# Substitutions in an antibody Fv against a DUF1795 protein

The target was a DUF1795 domain-containing protein from Actinomycetota, possibly a single domain of it. Its site combined hydrophobic residues on helices and strands with loops rich in arginine and aspartate.

Target sequence: MNGRRGVLLLLTIVACSHPSMPRYQPSDLAAIELRPADAPSGLAYVPQFSGDQDLKAFARDDAEQARLAADGFELGNGALFVPADRVSGGRLTARDPIVQGTVAVFSRDEGASASLGRFLDDLRTRQLRGVTDGPPPALGDESYRLEATNADGASVTVLAWRHANLVLVVIGTSFAPASVERLAHLVDARALAAFPSRASV

Starting Fv: VH: EVKLEESGGGLVQPGGSMKLSCAASGFNIDSHRMDWVRQSPEKGLEWVAEIGRLIRFDAIHYAESVKGRFTVSRDDSKSSVYLQMNSLRAEDTGIYYCSGKYYDYWGQGTLVTVSA VL: QVVLTQSPGIMSASPGEKVTITCSASSSVDSIYWFQQKPGTSPKLWIYSTSNLASGVPARFRGSGSGTSYSLTISRMEAEDAATYYCQQTEGDEDTFGGGTKLEIK

The two are predicted to dock like this:
Amino acid sequence: MNGRRGVLLLLTIVACSHPSMPRYQPSDLAAIELRPADAPSGLAYVPQFSGDQDLKAFARDDAEQARLAADGFELGNGALFVPADRVSGGRLTARDPIVQGTVAVFSRDEGASASLGRFLDDLRTRQLRGVTDGPPPALGDESYRLEATNADGASVTVLAWRHANLVLVVIGTSFAPASVERLAHLVDARALAAFPSRASV
Amino acid sequence: EVKLEESGGGLVQPGGSMKLSCAASGFNIDSHRMDWVRQSPEKGLEWVAEIGRLIRFDAIHYAESVKGRFTVSRDDSKSSVYLQMNSLRAEDTGIYYCSGKYYDYWGQGTLVTVSA
Amino acid sequence: QVVLTQSPGIMSASPGEKVTITCSASSSVDSIYWFQQKPGTSPKLWIYSTSNLASGVPARFRGSGSGTSYSLTISRMEAEDAATYYCQQTEGDEDTFGGGTKLEIK
Repeated sequence: MNGRRGVLLLLTIVACSHPSMPRYQPSDLAAIELRPADAPSGLAYVPQFSGDQDLKAFARDDAEQARLAADGFELGNGALFVPADRVSGGRLTARDPIVQGTVAVFSRDEGASASLGRFLDDLRTRQLRGVTDGPPPALGDESYRLEATNADGASVTVLAWRHANLVLVVIGTSFAPASVERLAHLVDARALAAFPSRASV
Repeated sequence: EVKLEESGGGLVQPGGSMKLSCAASGFNIDSHRMDWVRQSPEKGLEWVAEIGRLIRFDAIHYAESVKGRFTVSRDDSKSSVYLQMNSLRAEDTGIYYCSGKYYDYWGQGTLVTVSA
Repeated sequence: QVVLTQSPGIMSASPGEKVTITCSASSSVDSIYWFQQKPGTSPKLWIYSTSNLASGVPARFRGSGSGTSYSLTISRMEAEDAATYYCQQTEGDEDTFGGGTKLEIK
């Protein structure tokens, strides 16, 4: 793969052997993910169902595991917040507010984008009812907003976006959409702060 | 049409383990709560466990009588729900049914006998 | 945990008789479900949300009640109605069933 070109073709040939493009690494997730201290008022973090997830833990089934592997999945994190009195295994109802956060790192931008697209398609066709696409948040390289209900009739707001090789999702069930937006901006600010500068390569 | 089919039951000694399966056809389990219910002559119908659908998280809840011993799970690509039963006791003996869509659908049941 | 107590535990009725089965809850619930079960078969949803008949259930069946007191009524007993009937609630920490009422034809 050689070319003289580009701007100052010598540099493009050096760019053909060029340094790796900056990307998120699995170790960056700790700086980005939602944490117990981020719990909205009245909600609490559920440690049993939250934390870093390797491919087997992140995938819901064998088919998703194969697709995520093909996309270059490296590491994910899930954060679940439920009403504080239900953290120890109390029953959740359709009226309970629930917040979920997901961040996932892929080896490639294209894999992150493909994974995000399939996640949204699954929500629209299998998981949610009455889906309406709202104004996307002004976050990342691509972003999406879904407003819908789940099978129990509870309201659901999904904000999902991508920075390079990182997928980010915040979901509120029976939870104020403005509060979902505030959490998405919190996670995004962390992602921006963790991203290596392209100018420093 | 809609069919739920349980399998994996049988005879097991106290303290033993067993895994039940429930395969669904004609019914998309991905977005619906699924339940395990058992039946015995002594206690009648008893709800055992539920596995609901939250995005990227299963909303799981257990009866107190089985909590810590039983684990419910699902595999949407196989249209199946599972019940892993550990530390089995004589009082766990019964017919185990899989049920879906808030009890609209029931399987035929699989017999679990816990006996020395 | 909401405890459901059904009464009677067993009864017989002649064809054409009116049958009433009761379900008492230990604390108030918004609604009760009823299931019919015949020997060797799984339970079937019979009445949902207290008073709504499930698909295929004969019009002679009626569900009623509120709070802690619910009933299933058959206006005129038929031989095919001989079965065990269970009430259920889904509002507490656990879904719970009544102990069942075995209804026999005389």

All structures and binding effects described here are computational predictions rather than measurements. Binder residues carry the prefix HC (heavy chain) or LC (light chain), and unprefixed residues belong to the target. Numbering is sequential along each chain. Each variant was built on and compared with the template, the best design up to that point.

## CDR-L3 and the CDR-H2 tip

LC Thr90Asp, in CDR-L3, was predicted to be harmless but no improvement, and was not retained. The threonine had only grazed Arg91. The aspartate formed a backbone-mediated hydrogen bond with it, but no salt bridge. Elsewhere, HC Arg56 came near the similarly charged Arg60, which may have offset any gain.

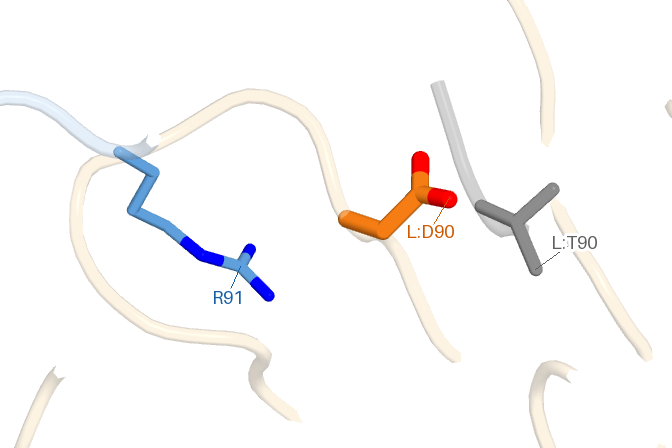
LC Thr90Asp beside Arg91, with the old side chain gray, the new one orange and the target blue. Each close-up shows one of several predicted models, with close polar atoms joined by dashes; only those that persist from model to model count as bonds in the text.

HC Ile55Thr/Phe57Leu, in CDR-H2, was strongly disfavored by the calculation, which could not place the variant reliably. In the template, HC Ile55 lay against Phe119, Leu123 and Ile171, while HC Phe57 rested on Phe49 and Leu80. Both substitutions reduced nonpolar surface and probably underfilled this hydrophobic patch, although their effects could not be separated.

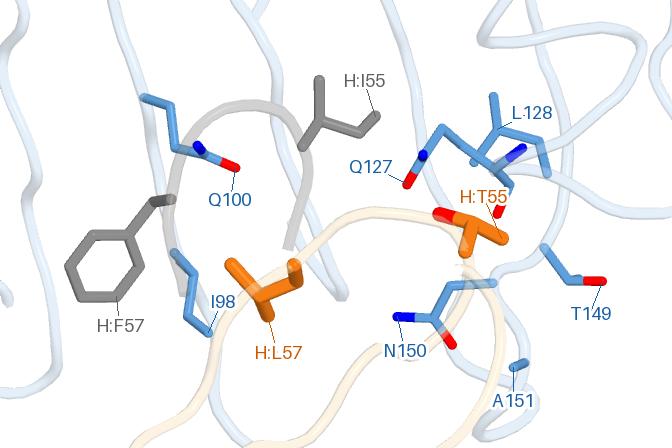
HC Ile55Thr/Phe57Leu overlaid on the template's pose, near Ile98, Gln100 and Leu128.

HC Arg56Lys was predicted to stabilize the complex and entered the template. The arginine had reached toward Phe58 and Arg60 and formed a salt bridge with Glu64. The lysine gave up these contacts, kept Phe119, packed against Thr102 and took over from HC Ile55 a backbone hydrogen bond to Gln100. The slimmer side chain may have let the loop settle better, with its charge clear of Arg60.

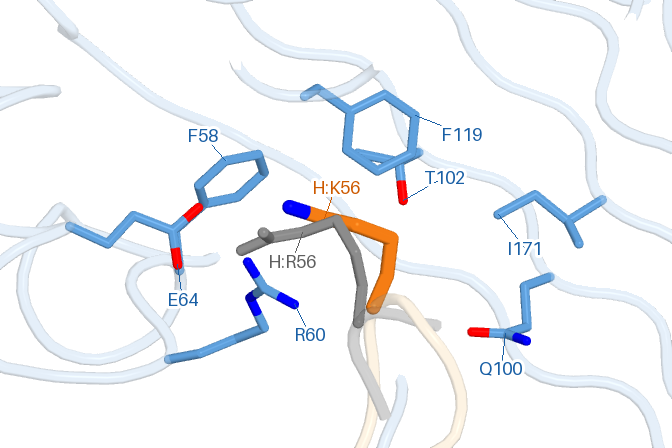
HC Arg56Lys among Phe58, Arg60, Glu64, Gln100, Thr102 and Phe119.

## CDR-H1 and the body of CDR-H2

The calculation strongly disfavored HC Ser31Phe, in CDR-H1, and yielded no dependable binding mode. The serine had fitted against Gln127 and hydrogen-bonded to Arg129. An aromatic ring was probably too bulky and nonpolar for this polar edge.

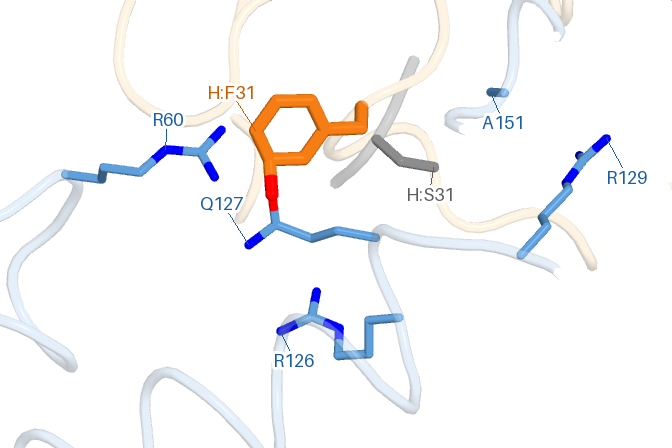
HC Ser31Phe near Arg126, Gln127 and Arg129.

HC Glu50Trp/Arg53Glu was predicted to be very harmful, leaving the Fv's position uncertain. HC Glu50 had formed a salt bridge with Arg91, which tryptophan could not maintain. HC Arg53 had packed against Arg60 despite their shared charge. Glutamate might have complemented Arg60, but any such benefit was hidden in the double variant.

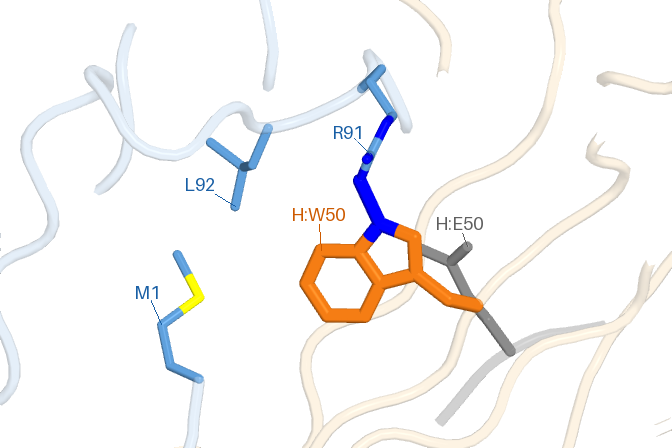
HC Glu50Trp near Arg91 and Leu92.

A large predicted destabilization followed HC Asp30Asn/Ser31Leu, again without a well-defined complex. Asparagine removed a negative charge near Asp122, but also the charge needed for the salt bridge to Arg126. Leucine, like phenylalanine before it, replaced the small polar HC Ser31 with hydrophobic bulk. Either substitution could have been responsible.

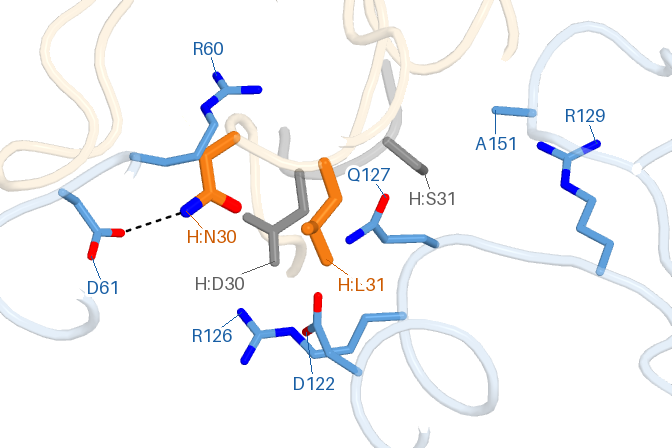
HC Asp30Asn/Ser31Leu near Asp122, Arg126, Gln127 and Arg129.

HC Phe57Trp/LC Asp30Gly was heavily disfavored by the calculation, and its placement was unreliable. HC Phe57 had nestled among Phe49, Gly78, Ala79, Leu80 and Gln100, where an indole may not have fitted. LC Asp30, in CDR-L1, had made no lasting target contact, although an indirect effect of the glycine could not be excluded.

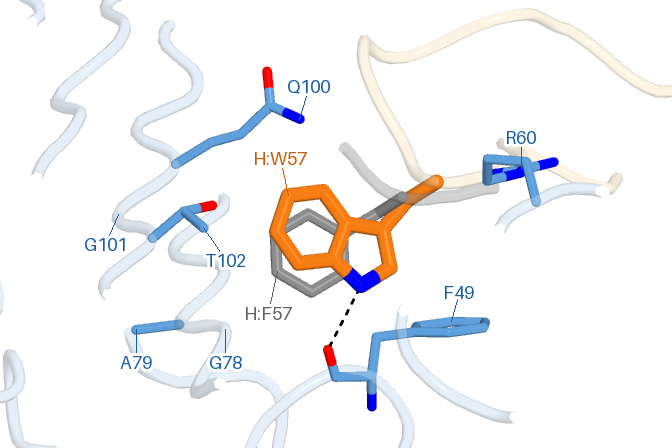
HC Phe57Trp near Phe49, Gly78, Ala79 and Gln100.

Even the conservative HC Ile55Leu was predicted to be very harmful, with no trustworthy model of the bound state. Leucine matches isoleucine in size and hydrophobicity but branches one carbon farther out. The surface formed by Phe119, Leu123 and Ile171, or the loop itself, therefore seemed to require isoleucine's particular shape.

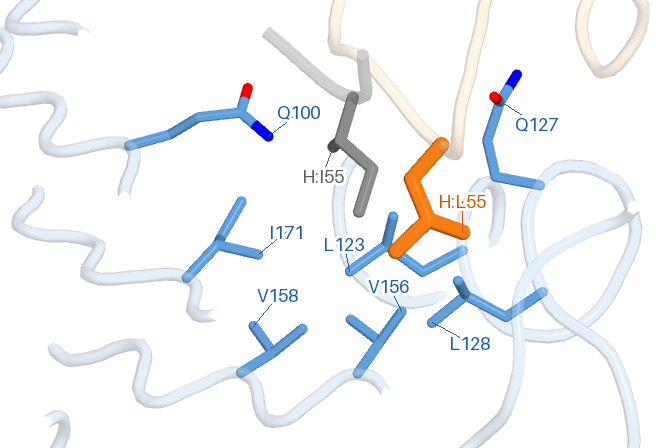
HC Ile55Leu overlaid on the template's pose, near Leu123, Val156 and Ile171.

For HC Leu54Phe/Phe57Trp, the prediction was a severely destabilized complex of uncertain geometry. HC Leu54 had leaned on Ile98, and HC Phe57 on the patch around Leu80. Enlarging both plausibly crowded the loop tip. The result matched that of the earlier HC Phe57Trp variant, but neither tested the tryptophan alone.

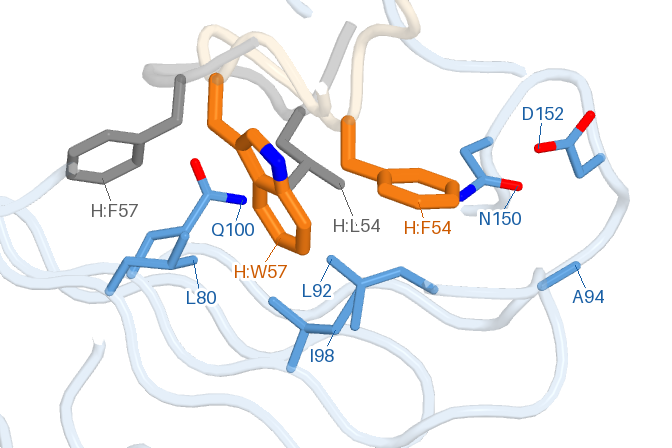
HC Leu54Phe/Phe57Trp overlaid on the template's pose, near Leu80, Leu92 and Ile98.

## Around target Arg91, Arg129 and Asp152

LC Asp95Gly, in CDR-L3, was sharply disfavored by the calculation, which no longer settled on a binding orientation. The aspartate had joined HC Glu50 in pairing with Arg91. Losing this salt bridge was the likeliest cause, though glycine may also have loosened the loop.

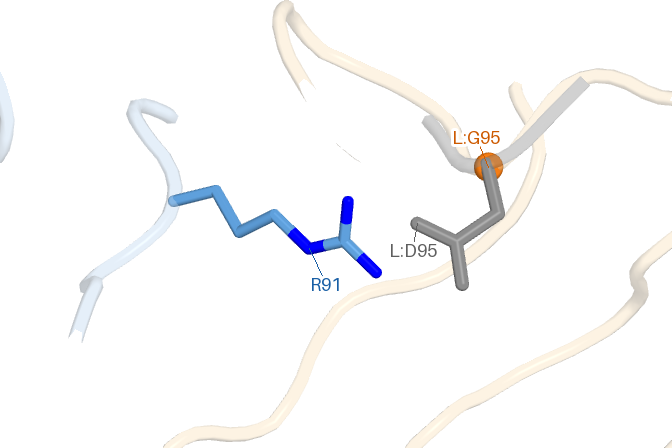
LC Asp95Gly overlaid on the template's pose, beside Arg91.

HC His32Glu, in CDR-H1, was predicted to be harmful. The histidine had made only slight contact with Arg129 and Ala151. Glutamate gained a salt bridge with Arg129, while framework residue HC Asp75 lost its packing against Asp61. These contacts did not clearly explain the outcome.

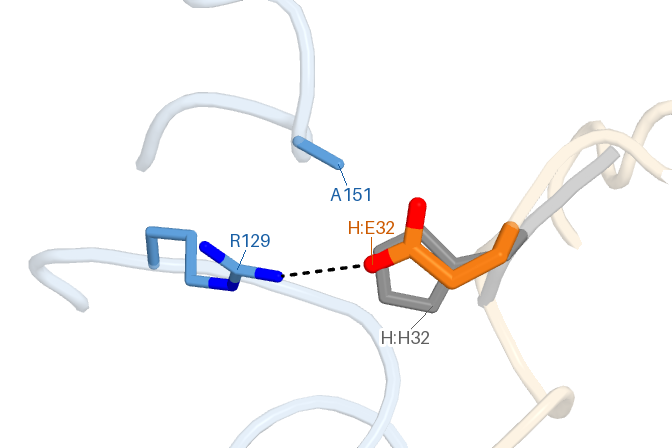
HC His32Glu beside Arg129 and Ala151.

The calculation favored HC Gly52Gln/LC Asp93Gln, which became the template. HC Gln52, in CDR-H2, lightly touched Ala94 and Asp152, where glycine had made no stable contact. LC Gln93, in CDR-L3, brushed Gly89 and Gly90 as well as Arg91, which the aspartate had also skimmed.

The surrounding contacts shifted too. HC Tyr102 gained a hydrogen bond to Asp152, HC Leu54 moved from Ile98 to Ala94, HC Phe57 exchanged Phe49 for Leu92, and HC Ser31 lost its bond to Arg129. The benefit may have come from this reseating and could not be assigned to either glutamine.

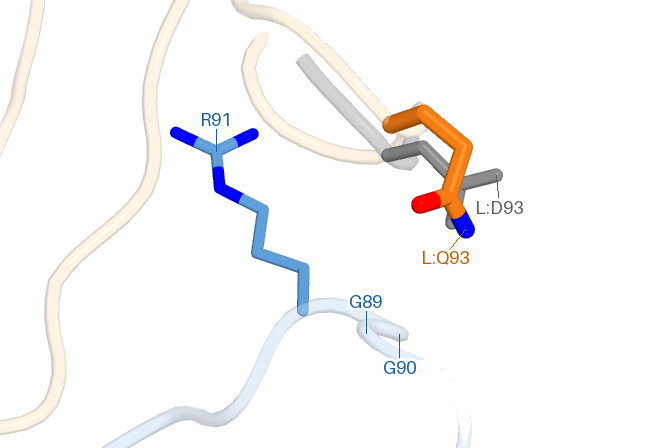
LC Asp93Gln beside Gly89, Gly90 and Arg91.

## CDR-H3 and the neighboring heavy-chain loops

HC Lys101Asp, in CDR-H3, was predicted to be helpful and was carried forward. Neither side chain contacted the target consistently, although framework residue HC His61 gained a hydrogen bond to the Leu92 backbone. The effect was presumably indirect, perhaps through loop conformation or a charge better suited to the site's arginines.

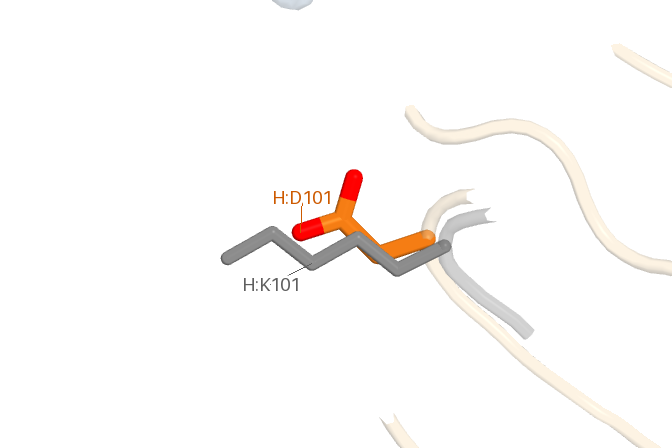
HC Lys101Asp, with no target residue close enough to be drawn.

HC His32Asp/Lys56Tyr was predicted to destabilize the complex greatly. HC His32 had by then hydrogen-bonded to Arg129 and packed on Ala151, whereas aspartate kept only a faint contact with Ala151. HC Tyr56 packed against Arg60, Phe119, Leu123 and Gln127 and bonded to Asp122, while the backbone bond to Gln100 returned to HC Ile55.

However, HC Asn28 lost a hydrogen bond to Arg126, and HC Ser31 lost its packing on Gln127. Disruption of CDR-H1, by either substitution, may have outweighed the tyrosine's new contacts.

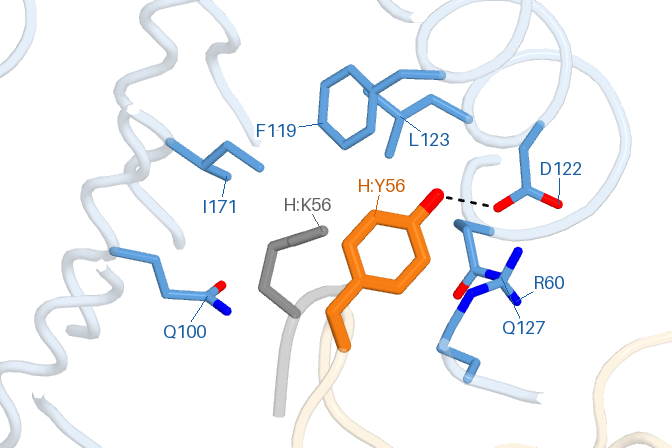
HC Lys56Tyr among Arg60, Phe119, Asp122, Leu123 and Gln127.

HC Gln52Ala was strongly disfavored by the calculation. In this template the glutamine hydrogen-bonded to Asp152, which alanine could not reach. HC His61 also lost its packing and hydrogen bond with Leu92. The glutamine thus appeared to support the neighboring interface as well as its own contact.

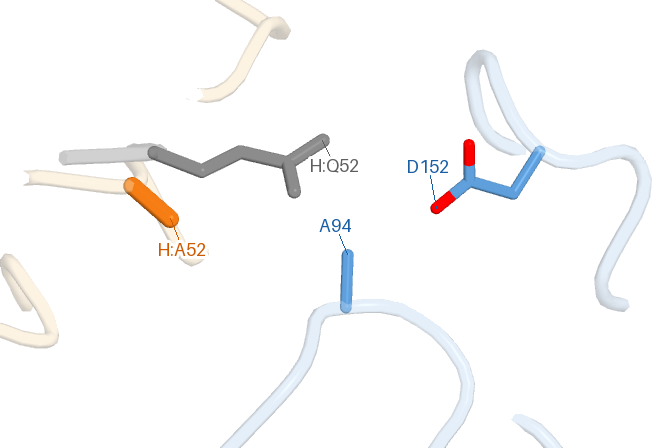
HC Gln52Ala near Ala94 and Asp152.

## The resulting interface

The best design carried HC Gly52Gln/Arg56Lys/Lys101Asp and LC Asp93Gln. The calculation favored it by a wide margin over the starting Fv and modelled its interface with confidence.

Final Fv: VH: EVKLEESGGGLVQPGGSMKLSCAASGFNIDSHRMDWVRQSPEKGLEWVAEIQRLIKFDAIHYAESVKGRFTVSRDDSKSSVYLQMNSLRAEDTGIYYCSGDYYDYWGQGTLVTVSA VL: QVVLTQSPGIMSASPGEKVTITCSASSSVDSIYWFQQKPGTSPKLWIYSTSNLASGVPARFRGSGSGTSYSLTISRMEAEDAATYYCQQTEGQEDTFGGGTKLEIK

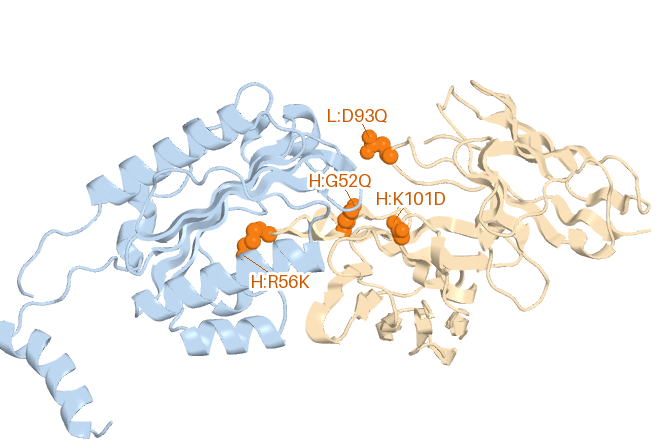
The final complex, with the target pale blue, the binder pale orange and side chains differing from the start as orange spheres.

The predictions favored a closely fitted hydrophobic CDR-H2 tip, with HC Ile55 against Phe119, Leu123 and Ile171, flanked by HC Leu54 on Ala94 and HC Phe57 on Leu80, Leu92 and Ile98. Lysine was preferred to arginine at HC position 56.

Around this core they favored polar partners: the acidic LC Asp95 and HC Glu50 for Arg91, HC Asp30 for Arg126, a small HC Ser31 against Gln127, HC His32 for Arg129, and HC Gln52 and HC Tyr102 for Asp152. Aspartate was preferred to lysine at HC position 101, despite the lack of direct contact. Several of these preferences rested only on paired substitutions or modelled contacts.

The calculation argued against resizing or rebranching the hydrophobic tip, removing acids from Arg91, and shortening HC Gln52. It also disfavored hydrophobic bulk at HC position 31 and acids at HC position 32, even when a new salt bridge formed.